Designing a minibinder for an RNA-binding protein from Bdellovibrio bacteriovorus

How does a small protein cover an oily patch while also satisfying the polar groups around it? This site on an RNA-binding protein from Bdellovibrio bacteriovorus poses that problem: its helices present valine, leucine, isoleucine and methionine alongside charged and hydrogen-bonding side chains.

Target sequence: MLAENMTQDADIRDRLAKVLESVIQEMTSCYEQVEVTFAAGDKTTVYKVTVPQEFRGKLIGSQGKNITSLRNIIGAMAGNHGFRAIIELVI

Starting binder sequence: MNIERFAKALKELLKLAIESNGNDPKLVKIFGKLLKVPSEIKENKKKAKDKMKEAIKELKKLPDDLAKKIIDLLERLYKKLKKEVDND

Structure prediction before any mutation:
């Protein structure tokens, strides 16, 4: 009952990673080679996004519009859950 | 973009947003309506398009920061859905 709330806080970072992965898959039409992992620090979680080179342009978008939108959304959602999140593209 | 898959991805995003904003009943109500969009796209794309247009209009009236940021992704889905409805 209440014990699940404590595990749900740890679960939120993983849930965000899975949602981010799904959104990226659909933005890029790359379904099998997109990977989102995360490293949770003290107050900051780093979401590391791996996308094949040929799909990175679709993820970044014109003038960085797409990746900026994702960074803004993930940042706001993490903030609402009490942590800071950043997105790093793994090259 | 696969519209049905993108709508499903946005549904999962909205579920998390509802959890983080459960104290804002207006936001939760609008996001809740949008959770049904993936199934509505399968049933009636024109109806789903109209529901999305109205929900986006309602979200634009809210001062919530997360709502404003999510509108960007919702508009992307809406534009693709509108093109399919308009052009087949």
């Amino acid at each position: 009952m209440l014990a699940e709330n404590m595990t749900q806080d740890a679960d939120i970072r993983d849930r965000l990673a899975k949602v981010l992965e799904s959104v990226i898959q659909e933005m890029t039409s790359c379904y099998e080679q997109v990977e989102v992992t995360f490293a949770a620090g003290d107050k900051t979680t780093v979401y590391k996004v791996t996308v094949p080179q040929e799909f990175r342009g679709k993820l970044i978008g014109s003038q960085g519009k797409n990746i900026t939108s994702l960074r803004n959304i993930i940042g706001a959602m993490a903030g609402n859950h009490g942590f800071r999140a950043i997105i790093e593209l793994v090259i | 973009m696969n519209i049905e898959r993108f709508a499903k991805a946005l549904k999962e995003l909205l579920k998390l947003a509802i959890e983080s904003n459960g104290n804002d009943p207006k936001l939760v109500k609008i996001f809740g309506k949008l959770l049904k969009v993936p199934s509505e796209i399968k049933e009636n794309k024109k109806k789903a398009k109209d529901k999305m247009k109205e929900a986006i209009k309602e979200l634009k009236k809210l001062p919530d920061d997360l709502a404003k940021k999510i509108i960007d992704l919702l508009e992307r889905l809406y534009k693709k859905l509108k093109k399919e409805v308009d052009n087949d």

The 88-residue binder meets the site with helices 1 and 4. Each variant edits the best binder so far, the incumbent, and is compared with it. Nothing here is measured; every structure and outcome is a prediction.

1. What does D72H do on helix 4, where the aspartate just grazes target S69? Computed binding goes up, and the edit is kept. The histidine rests against target K65 and S69 and hydrogen-bonds to N66, probably thanks to its longer reach. Binder R76 gives up its own hydrogen bond to that asparagine.

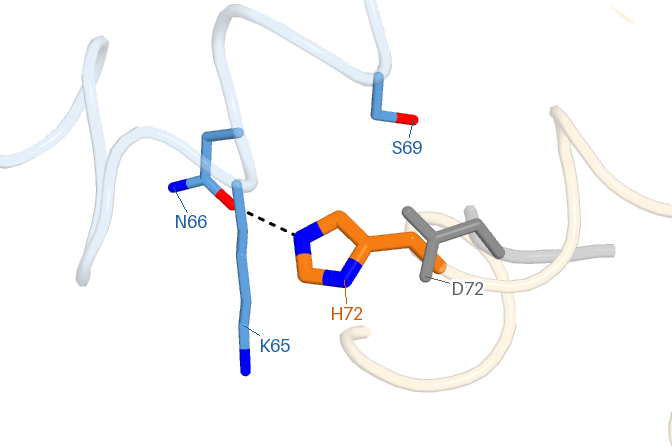
D72H beside target K65, N66 and S69, with the old side chain gray, the new one orange and target residues blue. These views use one predicted model apiece and draw its polar contacts as dashes; the text follows the consensus of the predictions, so the two can differ.

2. On helix 1, binder L13 lies against target V19, I73 and M77, so what follows from L13G? The edit is predicted to be severely damaging and is dropped. No reliable bound arrangement emerges, plausibly because glycine leaves a hydrophobic gap and destabilizes the helix.

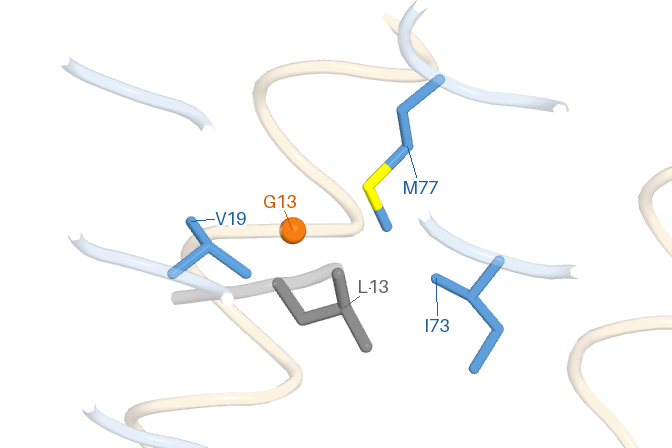
L13G with target V19, I73 and M77.

3. How does A17E fare, given that the alanine only brushes target M77? The modelled interaction gets much weaker, and the incumbent stays. The binder cannot be placed with confidence; a larger, charged side chain is probably costly beside methionine.

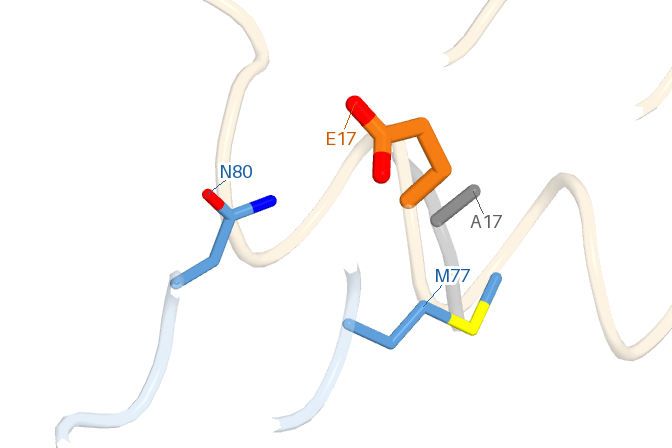
A17E near target M77 and N80.

4. What happens with F6L, which replaces a ring resting on target E26? Computed binding goes down sharply, so the phenylalanine remains. There is no dependable complex to inspect, but leucine may lack the size and flat face needed here.

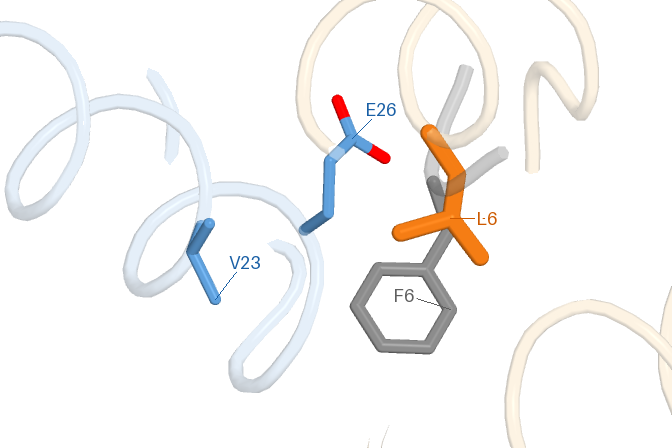
F6L alongside target V23 and E26.

5. What about L13R with L73F, where the first leucine contacts target V19, I73 and M77 and the second target L70? The pair is computed to be highly unfavorable and is discarded. Its binding mode is uncertain. Burying arginine among nonpolar groups is a likely cost, though the two effects cannot be separated.

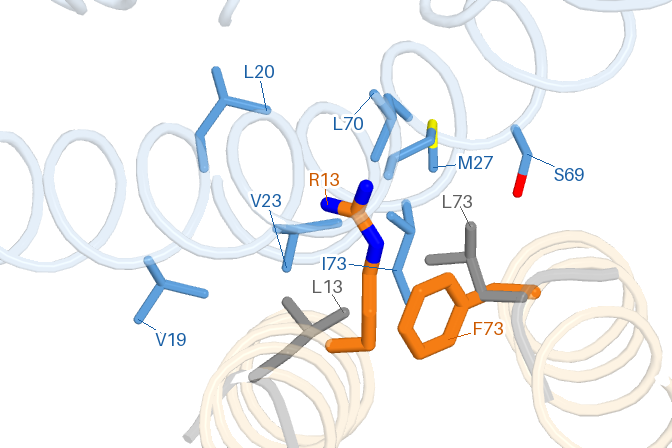
L13R and L73F laid onto the earlier design's pose, near target V19, V23, M27, L70 and I73.

6. Binder L16 nestles among target R15, L16, V19 and M77; how does L16F compare? The modelled interaction gets weaker, and leucine stays. The ring reaches target I12 and H81 but loses R15 and V19, suggesting a poorer fit to the space leucine fills.

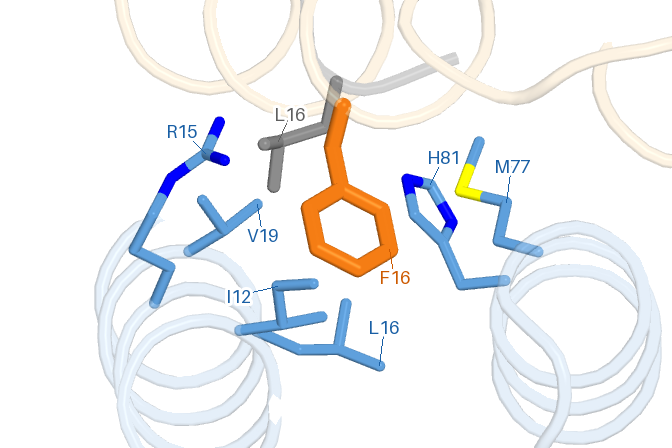
L16F amid target I12, R15, L16, V19, M77 and H81.

7. What comes of A9L with L66S, when the alanine contacts target S22 and V23 and the leucine skims target A76 and M77? Together they are predicted to be advantageous, and both carry forward. Binder L9 adds target E26, while S66 has no consistent partner. Binder L73 also gains target V23, and binder K80 hydrogen-bonds to the target E26 backbone. This wider coverage may explain the gain, but neither edit can take sole credit.

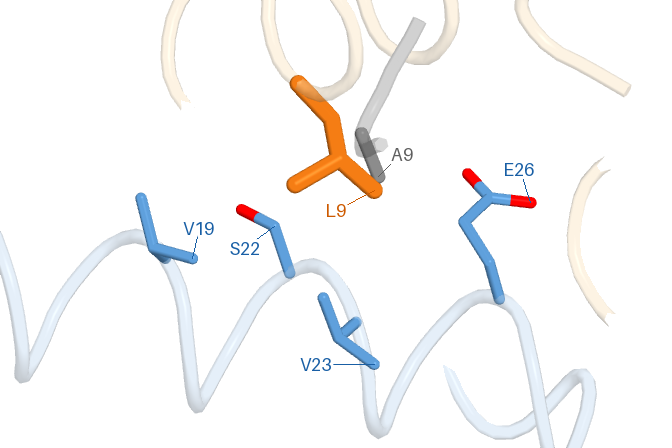
A9L facing target V19, S22, V23 and E26.

8. With binder L9 now against target S22, V23 and E26, what does L9K do? Computed binding goes down steeply, and the edit is rejected. No convincing complex forms in the model, perhaps because lysine brings a charge too close to target V23.

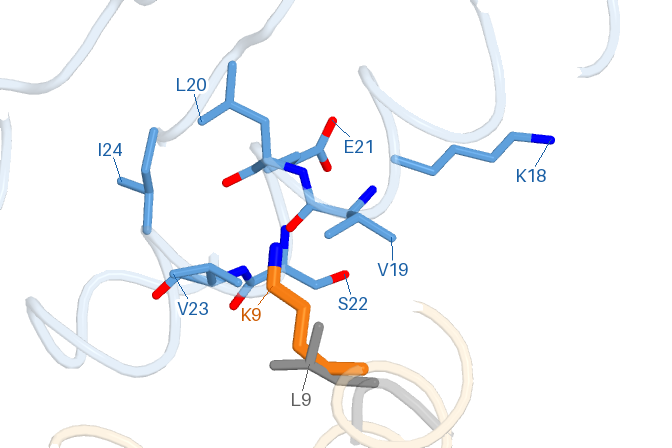
L9K superimposed on the earlier design's pose, beside target V19, S22 and V23.

9. Binder K69 makes only glancing contact with target S69, N72, I73 and A76, so what is the effect of K69G? The modelled interaction gets stronger, giving a new incumbent. Glycine itself touches little, but binder L73 gains target M27 and I73, and binder S20 gains target M77. Removing the long side chain may let the surfaces settle closer.

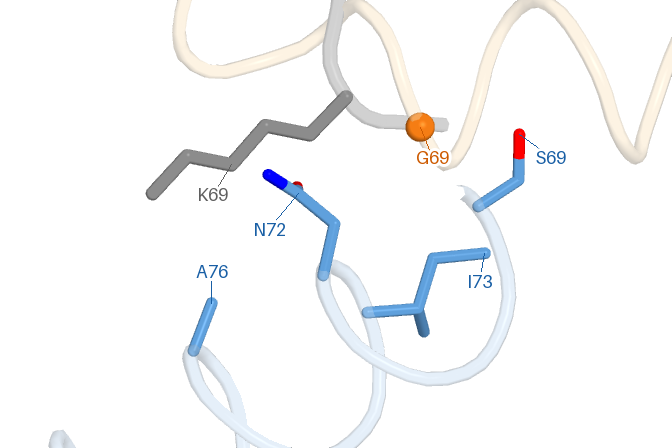
K69G opposite target S69, N72, I73 and A76.

10. How do E19M and R76K fare, where the glutamate forms a salt bridge with target R15 and a backbone hydrogen bond to N80, and the arginine brushes target M27 and N66? They are predicted to be very damaging, and neither is kept. Both new residues make only faint contact. Losing the glutamate's polar links is a plausible cause, though R76K may contribute.

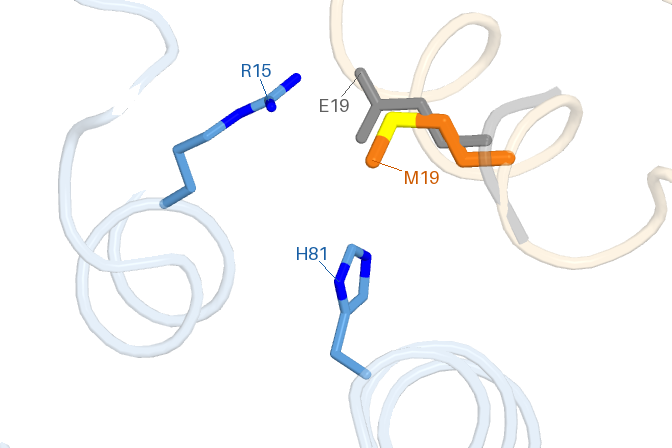
E19M with target R15 and H81.

11. What does L13M change, now that this leucine only grazes target V19 and M77? It is computed to be unfavorable, so the incumbent stands. Methionine also sits loosely, while binder R5 loses target Y31 and binder E12 loses target V19. Branched leucine may support helix 1 better than a flexible chain.

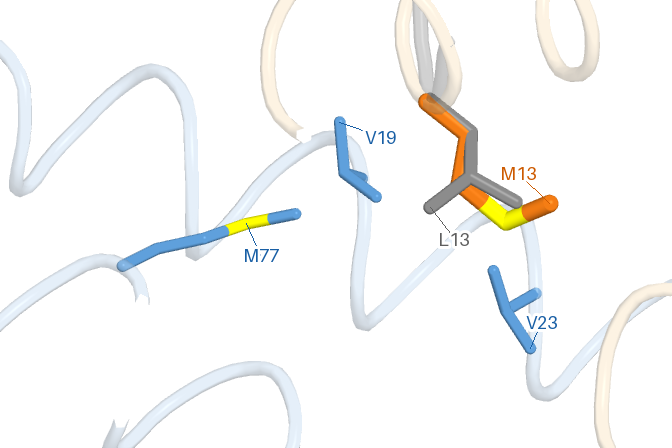
L13M near target V19, V23 and M77.

12. Binder R5 leans on target Y31; what follows from R5G? Computed binding goes down, and arginine is retained. Glycine holds no lasting contact, so the lost packing, and perhaps a looser helix, probably account for the drop.

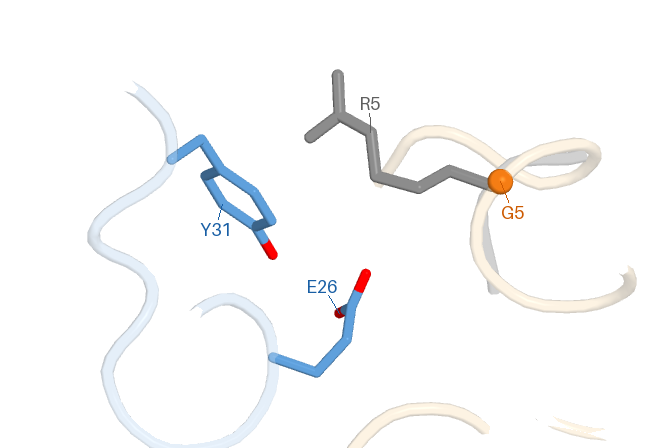
R5G beside target E26 and Y31.

13. What does N21F do at a position with no regular target partner? It is predicted to be tolerated, with little change, and is not adopted. The ring merely skims target A76, apparently too little to matter.

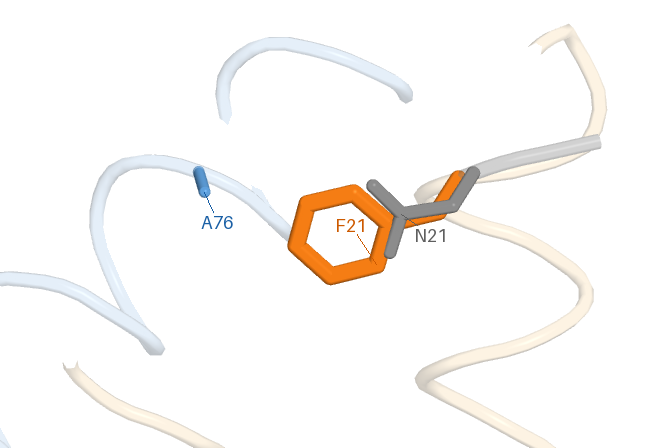
N21F next to target A76.

14. What about S20T with I70F, where the serine contacts target M77 and N80 and the isoleucine target I73? Computed binding stays about level, leaving the incumbent in place. Threonine trades target N80 for A76, and phenylalanine keeps target I73, which looks like an even exchange.

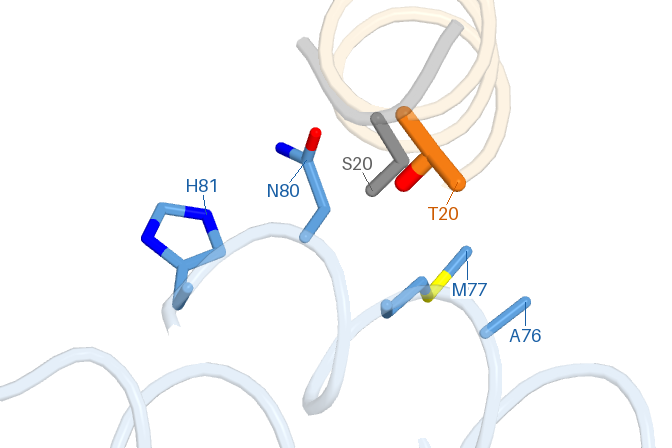
S20T among target A76, M77, N80 and H81.

15. How do F6Y, R76H and L77I act together, when the phenylalanine grazes target E26, the arginine brushes target M27 and N66, and the leucine rests on target E26? The modelled interaction gets far weaker, and all are dropped. Tyrosine settles on target E26 and histidine on M27, but isoleucine has no stable partner. Binder E12 also loses its salt bridge to target R15 and its contact with V19. These losses may outweigh the gains, though no single edit can be blamed.

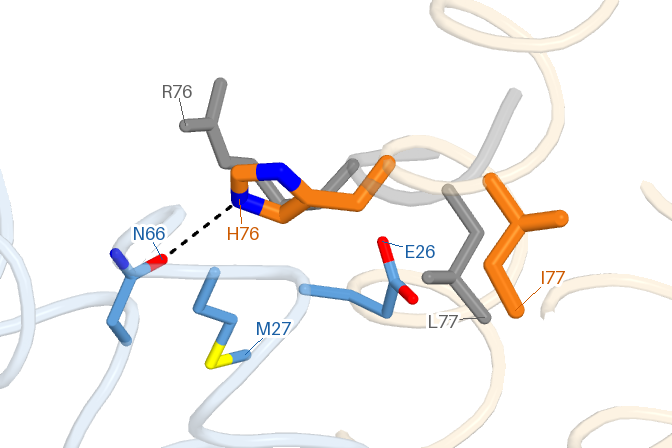
R76H and L77I with target E26, M27 and N66.

16. What does L9K do with K69G now in place, the leucine still meeting target S22, V23 and E26? It is again computed to be strongly unfavorable and is rejected. The binder has no trustworthy placement, suggesting that nearby target E26 cannot compensate for partly burying a charge.

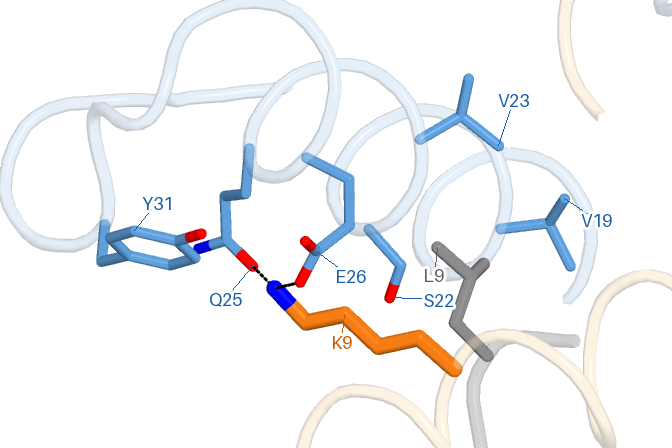
L9K near target V19, S22, V23 and E26.

17. Binder L73 spans target V23, M27 and I73; how does L73N fare? Computed binding goes down a long way, so leucine stays. No credible bound structure results. Asparagine is similar in size, but its amide would probably lack hydrogen-bond partners in this oily cluster.

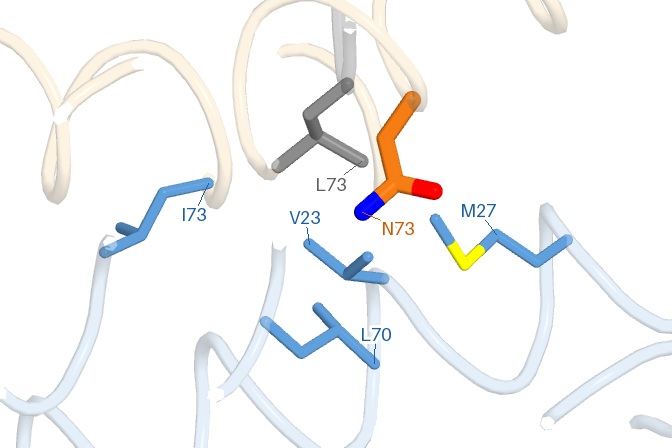
L73N overlaid on the earlier design's pose, with target V23, M27, L70 and I73.

18. What happens when L9A restores alanine in place of the leucine touching target S22, V23 and E26? The reversal is predicted to be tolerated, with no clear change, and the incumbent keeps leucine. Alanine loses target E26, and binder E12 and S20 shed contacts, but binder L13 regains target V19, I73 and M77. Helix 1 seems to have two comparable ways to sit.

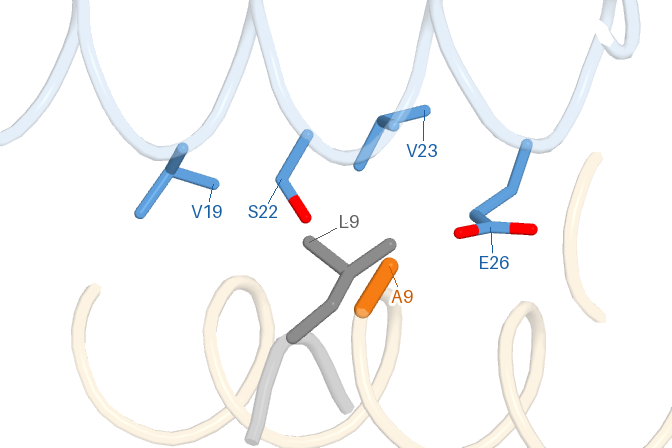
L9A facing target V19, S22, V23 and E26.

19. What results from S20T, N21F and S66L, where binder S20 contacts target M77 and N80, binder N21 has no steady partner, and binder S66 grazes target N72? The combination is computed to be favorable and becomes the incumbent. Threonine meets target A76 and M77, phenylalanine now lies against target I73, and leucine still only grazes target N72. Binder G69 gains a backbone hydrogen bond to that asparagine. The edits may cooperate, since neither N21F alone nor S20T with I70F brings a gain.

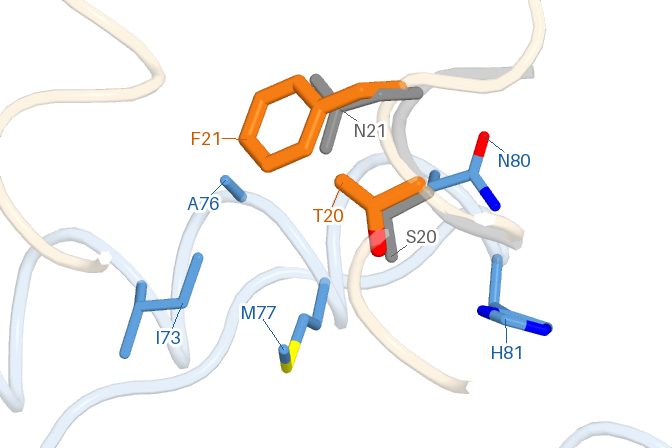
S20T and N21F beside target I73, A76, M77, N80 and H81.

Variant 19 is the best design overall, with predicted binding far stronger than at the start. It carries A9L, S20T, N21F, K69G and D72H, with position 66 back to leucine.

Final binder sequence: MNIERFAKLLKELLKLAIETFGNDPKLVKIFGKLLKVPSEIKENKKKAKDKMKEAIKELKKLPDDLAKGIIHLLERLYKKLKKEVDND

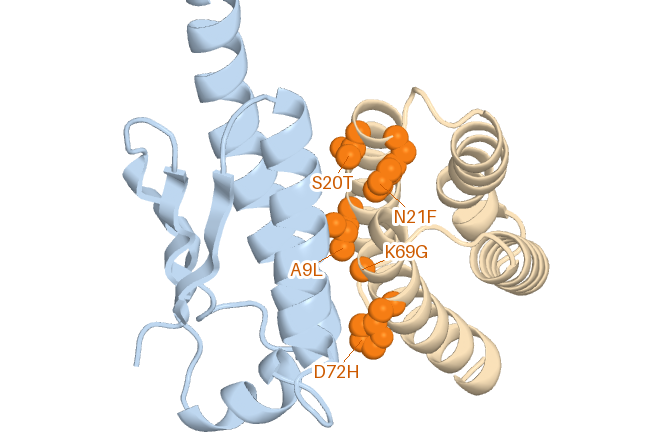
The whole final complex, with the target pale blue, the binder pale orange and side chains that differ from the start as orange spheres.

What does this target want from a binder? The predictions favor a nonpolar center, with leucines at binder positions 13, 16 and 73 facing the patch formed by target V19, V23, M27, I73 and M77. They prefer phenylalanine to leucine at binder position 6, accept alanine or leucine at 9, and prefer glycine to lysine at 69. Binder T20 and F21 extend the covered surface, although their gain appears only together with S66L.

Around the rim, the models favor binder H72 hydrogen-bonding to target N66, binder R5 against target Y31, and complementary charges: binder E12 and E19 with target R15, and binder K80 with target E26. They argue against lysine at binder position 9, glutamate at 17, asparagine at 73, phenylalanine at 16, methionine at 13, and cutting positions 5 or 13 back to glycine.